Substitutions in a nanobody against a PilZ domain-containing protein

The target was a bacterial PilZ domain-containing protein, with the sequence: MNKEHSTYDSSWDEDNEELFDKKYAEWENRNWESWLSQNLTFPFEAKCIEDEEGFGGRKSKKSFGIGHVVTVLSIFEEDDLCGIIIKVREGRKTGYGPLCDFEVASKDDSNYWPVREYVVWFANH

The starting binder was a nanobody, numbered here sequentially along its chain: QLQLVESGGGLVQAGGSMRLSCAASRNTLDYFVGWHRQAPGKQRELVAKILGDLKIYADSVKGRFTISRDNTKNTVYLQMNSLKVEDTAVYYCAASNYQLGSYYWGQGTQVTVSS

The two are predicted to dock like this:
Amino acid sequence: MNKEHSTYDSSWDEDNEELFDKKYAEWENRNWESWLSQNLTFPFEAKCIEDEEGFGGRKSKKSFGIGHVVTVLSIFEEDDLCGIIIKVREGRKTGYGPLCDFEVASKDDSNYWPVREYVVWFANH
Amino acid sequence: QLQLVESGGGLVQAGGSMRLSCAASRNTLDYFVGWHRQAPGKQRELVAKILGDLKIYADSVKGRFTISRDNTKNTVYLQMNSLKVEDTAVYYCAASNYQLGSYYWGQGTQVTVSS
Repeated sequence: MNKEHSTYDSSWDEDNEELFDKKYAEWENRNWESWLSQNLTFPFEAKCIEDEEGFGGRKSKKSFGIGHVVTVLSIFEEDDLCGIIIKVREGRKTGYGPLCDFEVASKDDSNYWPVREYVVWFANH
Repeated sequence: QLQLVESGGGLVQAGGSMRLSCAASRNTLDYFVGWHRQAPGKQRELVAKILGDLKIYADSVKGRFTISRDNTKNTVYLQMNSLKVEDTAVYYCAASNYQLGSYYWGQGTQVTVSS
């Protein structure tokens, strides 16, 4: 199918408080597990995000390591403490991790902005 | 049907250590497995749980307790260090898989920390 290309409006993520606040208001009423299930296409590649707050990226160890690229296979569940949990694969190894620790590997991936919205929501709420 | 059997509880002095075990009757790789605890007069609360290699701890035990898994024995362990009197509770092993709607509880084991 040949569609007219439309670009995601990322202006809320460009250091603009008014646009961010409007976008955040959309998120307050969103059912994240259901919405992500409808707006993500699996599988996709994501990178485990390094925790950069404070001194020098100190971090809790994860199954797949900060900086590793994994294949996201599915949403597993929404957990009260760590939020949306995804099932992932790195090589032949499968495991689980919180979606908020990941960024989609390419901004050209249609999953990039839905995941980014979730990650920013989770960090600020 | 999944059965969970806790062991390892008992009496320990404050500052001491104790290890709890939760043996499952079959493979739990796609389950959160872990412990909740209930002190007298309080609601049951999460202590720690593990799903694959993903480990989640309550803030009150982070840095003192370590959860781990031995898949060859279908057993999950809770190593409790630097124990405090407020850690005194009945500790229940639980296994859950939300996608399957499956929730299982063990019988509980008493942990008593004396000053």

All structures and outcomes below were computed rather than measured, so real binding may differ.

The first mutant, K49R, was predicted to hurt binding badly. Lys49, in the binder's CDR2 loop, had formed a salt bridge with the target's Asp79, and with arginine there the nanobody could not be placed reliably on the target. Because the positive charge was preserved, the size or shape of the side chain probably mattered too. The starting sequence remained the working design.

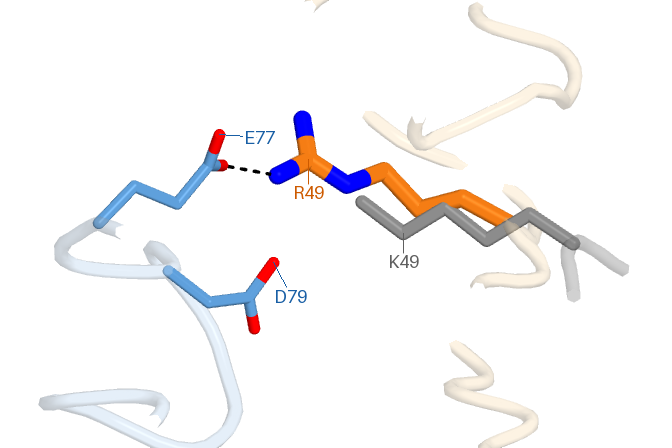
K49R near target Glu77 and Asp79, with the old side chain in gray, the new one in orange and target residues in blue. In every panel, a dashed line is a polar contact in that particular model; a bond that most other predictions lack is treated as absent in the text.

I56Y, also in CDR2, came out as a large loss for predicted binding. The binder's Ile56 had rested against Leu81 and Cys82 in a target loop, whereas the mutant gave no trustworthy complex. A compact aliphatic side chain may suit that nonpolar patch better than a long aromatic one with a polar tip. Isoleucine stayed.

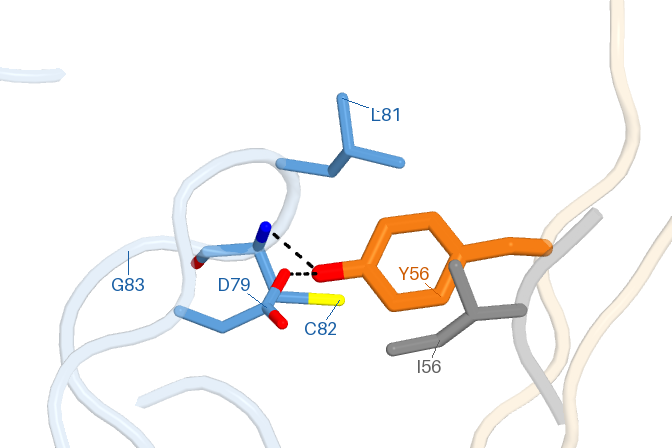
I56Y beside target Asp79, Leu81, Cys82 and Gly83.

With D53T, the binder was expected to hold the target far less tightly. Asp53 in CDR2 had lain against the target's Ser63, and threonine left the binding arrangement uncertain. Either the lost charge or the added branch near the backbone could have been responsible, and the substitution was dropped.

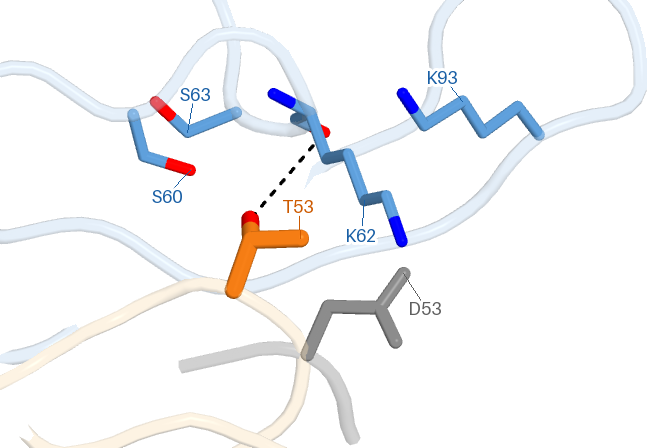
D53T with target Ser60, Lys62, Ser63 and Lys93.

Swapping in Y98P produced a stronger predicted binder. Tyr98 in CDR3 had leaned on the target's Glu77, while proline met both Glu77 and Phe76. The binder's Phe32 and Asn97 also reached target Phe76, and its Gln99 gained a hydrogen bond to the backbone of target Ile75. Removing the bulky tyrosine may have let the loop settle closer to this strand. Y98P entered the working design.

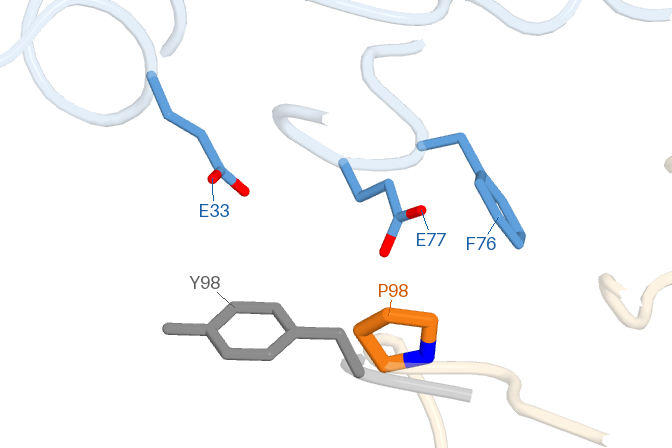
Y98P with target Glu33, Phe76 and Glu77.

K49E left the modelled hold on the target far looser than the working design's. It replaced the binder lysine that paired with target Asp79, and no dependable complex emerged. Glutamate would put a negative charge beside an acidic partner, so repulsion was a likely contributor, although arginine had already suggested that charge was not the only requirement. Lysine was kept.

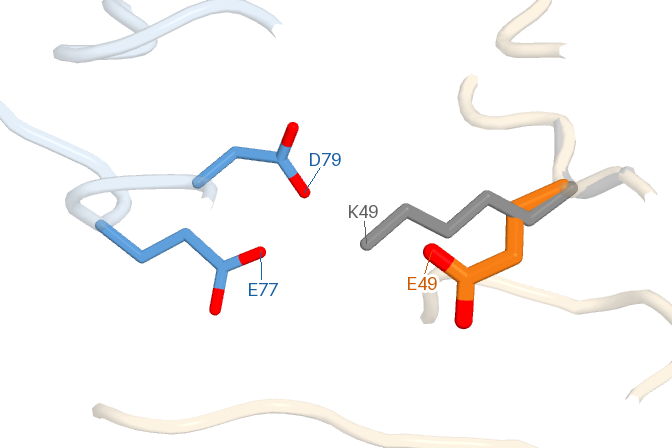
K49E, laid onto the earlier design's pose, near target Glu77 and Asp79.

The D53P mutant was expected to bind much more weakly than the working design. In that design, the binder's Asp53 touched target Ser63 and also formed a salt bridge with target Lys93. Proline, like threonine, left the nanobody without a convincing placement. Both removed the carboxylate, which pointed to a role for the acidic group, though proline could also have distorted the loop. Aspartate stayed.

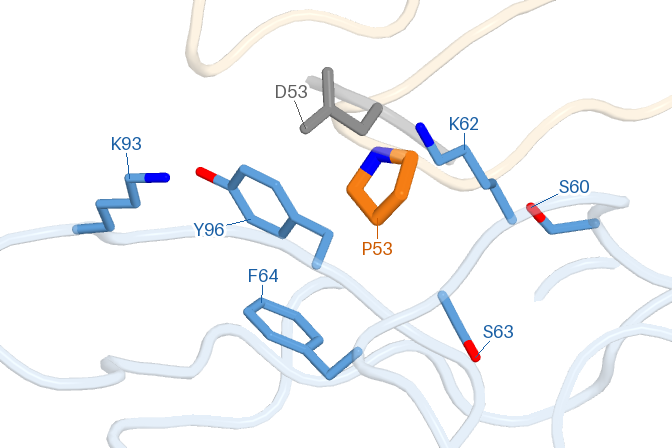
D53P among target residues including Ser63, Phe64, Lys93 and Tyr96.

L54F seemed not to matter for predicted binding. Leu54 in CDR2 had contacted target Ile85, and the larger phenylalanine extended this to Cys82, Tyr96, Gly97 and Pro98. Elsewhere, binder Lys49 gained a salt bridge to target Glu77, but binder Phe32 parted from target Ile85 and binder Gln99 lost its hydrogen bond to target Ile75. The gains and losses may have cancelled, and leucine was retained.

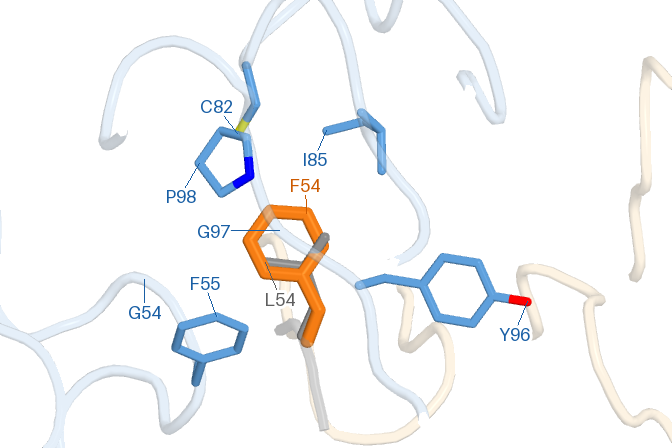
L54F among target residues including Cys82, Ile85, Tyr96, Gly97 and Pro98.

P98G was a non-event for computed binding. The binder gave up proline's contacts with target Phe76 and Glu77, but glycine made a backbone hydrogen bond to Glu77, and binder Leu46 met target Leu81. Since flexible glycine did about as well as rigid proline, the earlier gain probably owed more to removing tyrosine than to stiffening CDR3. The working design kept Pro98.

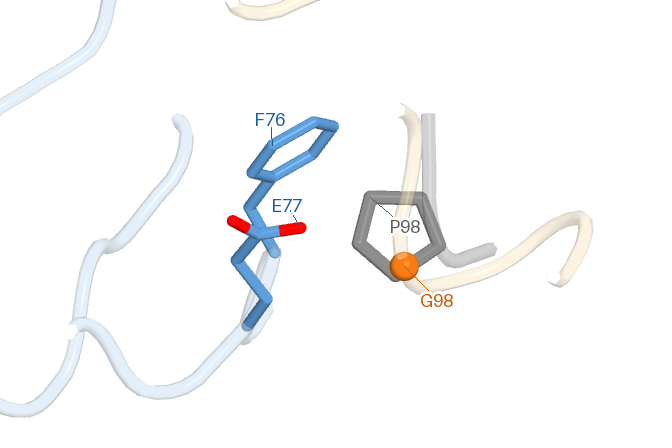
P98G beside target Phe76 and Glu77.

With Y57H, the binder was predicted to hold the target about as tightly as before. Tyr57 in CDR2 only grazed the target's Lys59 and Leu81, and histidine similarly brushed its Phe55 and Leu81. Exchanging rings at the edge of the interface apparently changed little, and the substitution was not adopted.

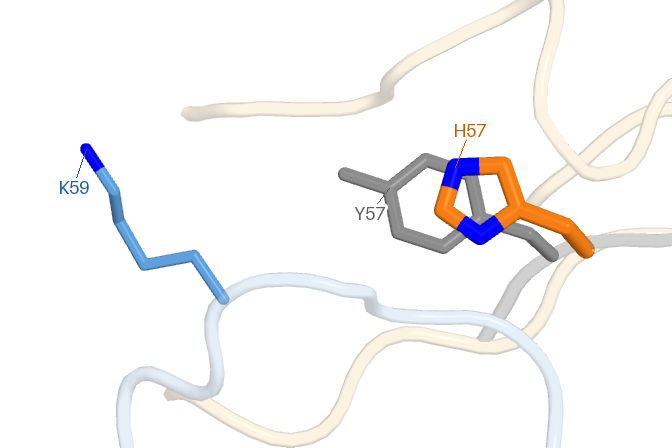
Y57H near target Lys59.

Putting in Y57E gave modelled binding much like that of the working design. The binder's new glutamate kept only a glancing contact with target Leu81. It formed no salt bridge with target Lys59, which tyrosine had skimmed, a reminder that nearby opposite charges need not pair. Tyrosine remained.

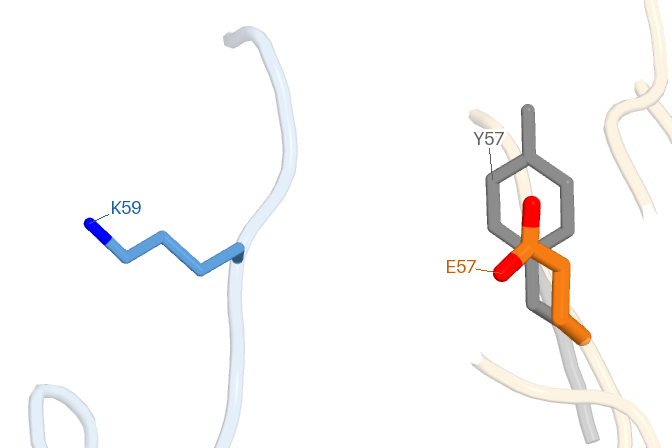
Y57E near target Lys59.

S96F loosened the binder's predicted grip. Ser96 in CDR3 had lain just within reach of target Phe76, but phenylalanine did not stack on that ring and merely brushed target Glu77. Binder Asn97 lost its contact with target Phe76, although binder Leu54 gained one with target Gly97. The added bulk may have disturbed CDR3 without finding a surface to cover, and serine was kept.

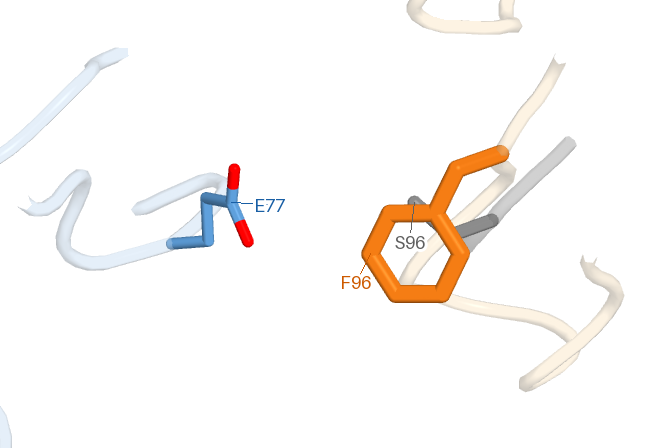
S96F near target Glu77.

The Q99P mutant was expected to bind more strongly than the working design. Gln99 in CDR3 had hydrogen bonded to the backbone of target Ile75 and Phe76 while resting against Phe76. Proline kept only the packing, and binder Asn97 slipped away from Phe76, so the contacts alone did not explain the gain. Consecutive prolines may have held the loop in a useful shape. Q99P was carried forward, making the working design Y98P+Q99P.

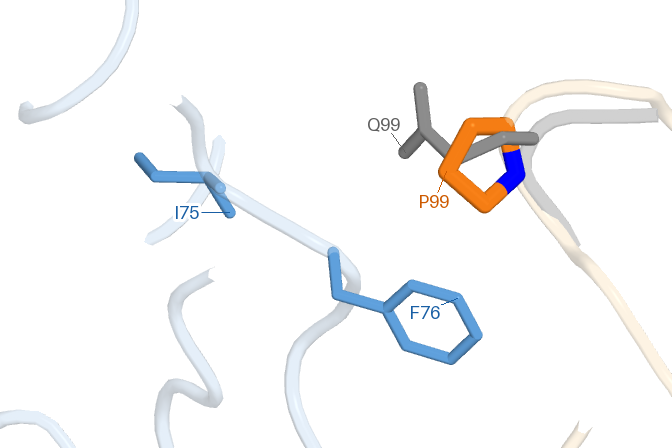
Q99P beside target Ile75 and Phe76.

K49R, tried on this new background, was predicted to do severe harm to binding. This time the binder's arginine could be placed, forming salt bridges with target Glu77 as well as lysine's partner Asp79, while binder Ile56 also reached Asp79. These richer contacts offered no explanation for the loss. Arginine had now fared poorly on both backgrounds, suggesting a specific preference for lysine, which stayed.

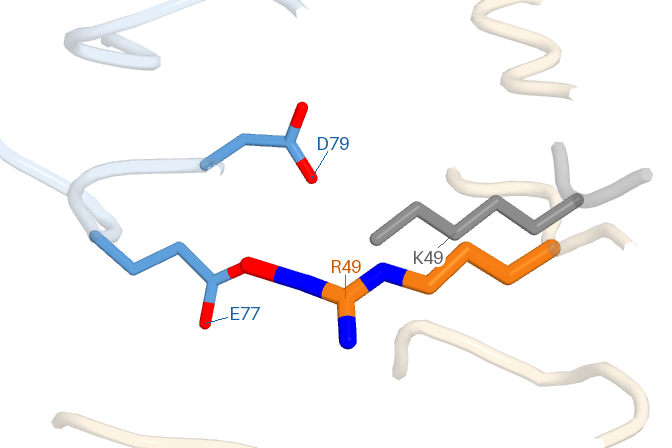
K49R beside target Glu77 and Asp79.

L29W counted as a gain for predicted binding. Leu29 in CDR1 had hardly reached target Tyr96, whereas tryptophan made a hydrogen bond to the backbone of target Thr94. The binder's Asp30 and Leu54 now pressed against Tyr96, and its Asn97 returned to target Phe76. Tryptophan offers a long reach and a ring NH that can donate a hydrogen bond, which may have helped seat CDR1 along this strand. The working design became L29W+Y98P+Q99P.

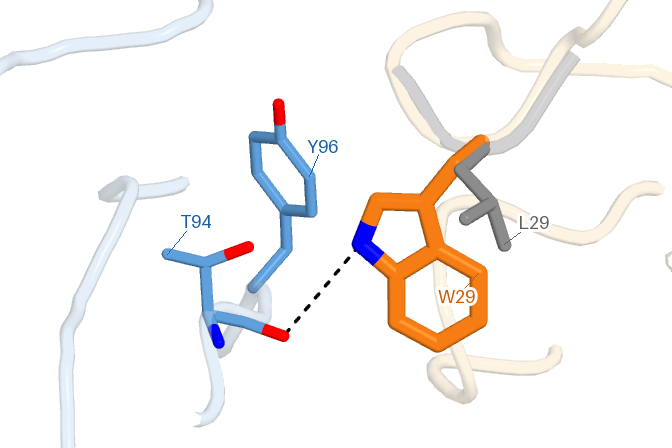
L29W beside target Thr94 and Tyr96.

With G52N, the binder was computed to attach less tightly. Gly52 in CDR2 had made only faint contact with target Tyr96. Asparagine sat against that ring, and binder Lys49 gained a salt bridge to target Glu77. However, the binder lost the hydrogen bond from Trp29 to target Thr94, a salt bridge from Asp30 to target Lys87, and the contact of Leu54 with target Tyr96. Adding a side chain seemingly displaced useful neighbors, and glycine was retained.

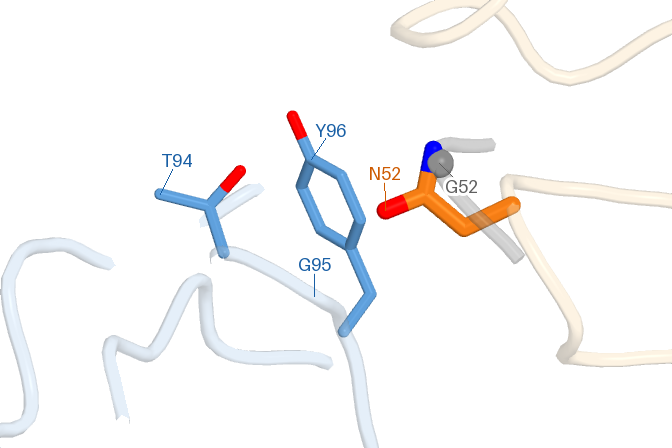
G52N with target Thr94, Gly95 and Tyr96.

Swapping in Y57F yielded a binder predicted to match the working design. Without the hydroxyl, this CDR2 residue lost its light touch on target Lys59 and still skimmed target Leu81. Together with histidine and glutamate, phenylalanine suggested that this peripheral position contributed little. The working design was unchanged.

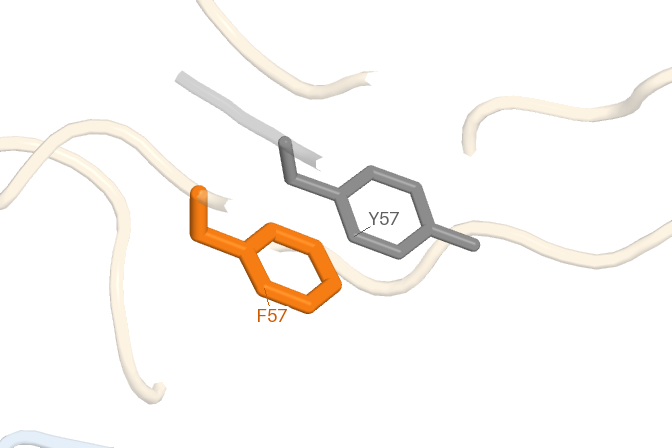
Y57F, with no target residue close enough to be drawn.

W29M weakened the modelled hold on the target. Methionine in CDR1 lost tryptophan's hydrogen bond to target Thr94 and only grazed target Tyr96, while the binder's Asp30 and Leu54 no longer packed against that tyrosine. This resembled the earlier arrangement with leucine, suggesting that a nonpolar side chain alone was not enough. Tryptophan stayed.

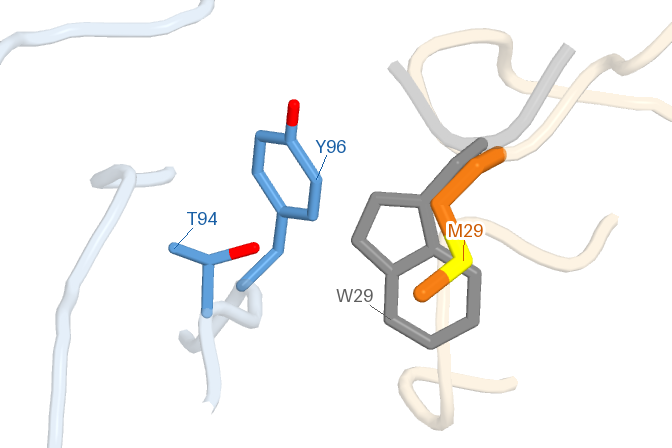
W29M beside target Thr94 and Tyr96.

The W29D mutant was expected to show weaker binding than the working design. Aspartate gave up the same contacts with target Thr94 and Tyr96 as methionine, and binder Asn97 also left target Phe76. A short carboxylate has neither tryptophan's reach nor its hydrogen bond donor, so polarity alone seemed no substitute either. The substitution was discarded.

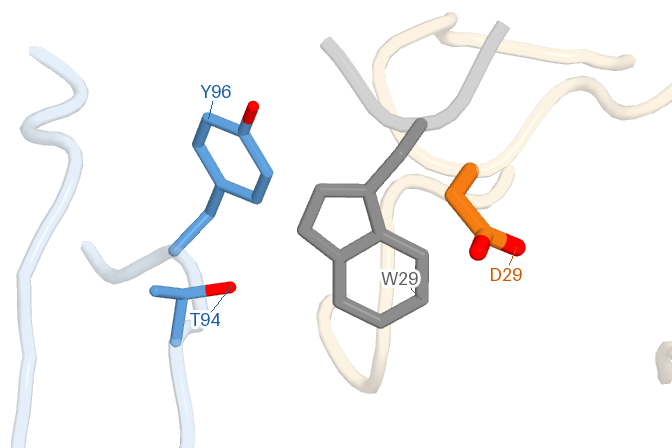
W29D beside target Thr94 and Tyr96.

L51S was predicted to damage binding greatly. Leu51 in CDR2 had nestled against the target's Phe76 and Tyr96, and with serine no reliable binding arrangement was found. A small polar side chain probably left a gap where leucine had linked these aromatic residues. Leucine was kept.

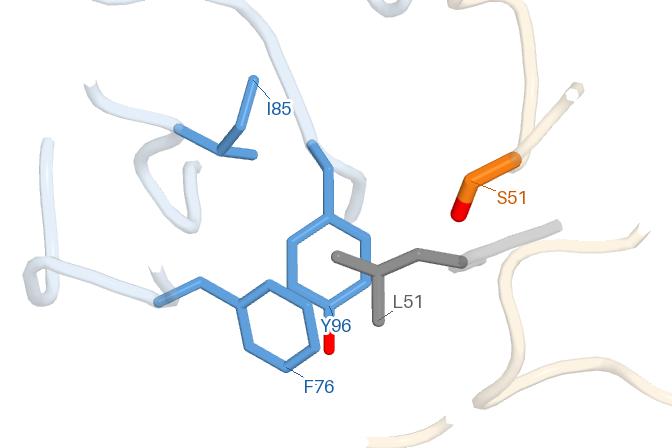
L51S with target Phe76, Ile85 and Tyr96.

The best design overall was L29W+Y98P+Q99P, which had a confidently modelled interface and was predicted to bind far better than the starting nanobody. Its sequence was: QLQLVESGGGLVQAGGSMRLSCAASRNTWDYFVGWHRQAPGKQRELVAKILGDLKIYADSVKGRFTISRDNTKNTVYLQMNSLKVEDTAVYYCAASNPPLGSYYWGQGTQVTVSS

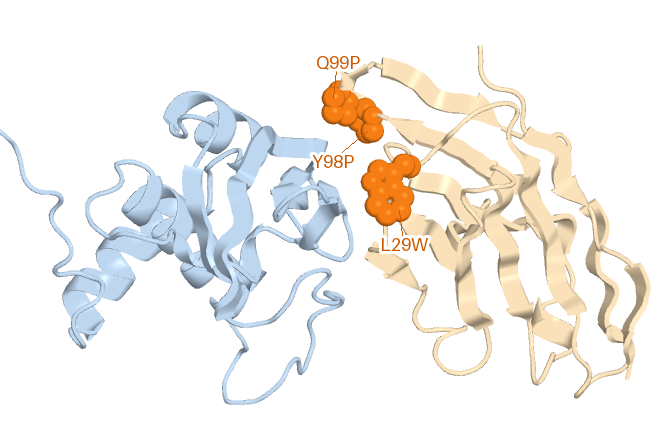
The whole final complex, with the target in pale blue, the binder in pale orange and the side chains of L29W+Y98P+Q99P as orange spheres.

For this target, the predictions favored a binder that covered the strand residues Phe76, Ile85 and Tyr96 with nonpolar side chains, supplied here by Phe32, Leu51 and Leu54, while aliphatic Ile56 met the target's Leu81 and Cys82. Around that patch, they favored lysine at binder position 49 facing target Asp79, aspartate at 53, and tryptophan at 29 reaching the backbone of target Thr94. Binder Asp30 engaged target Lys87 and Tyr96, although it was never varied. In CDR3, they favored proline or glycine at 98 and proline at 99, beside the target's Phe76 and Glu77.

Binder position 57 tolerated every replacement tried, and 54 accepted phenylalanine. The predictions argued against added bulk at 52, 56 or 96, a small polar residue at 51, and giving up Trp29, Lys49 or Asp53, even for a substitution as conservative as lysine to arginine.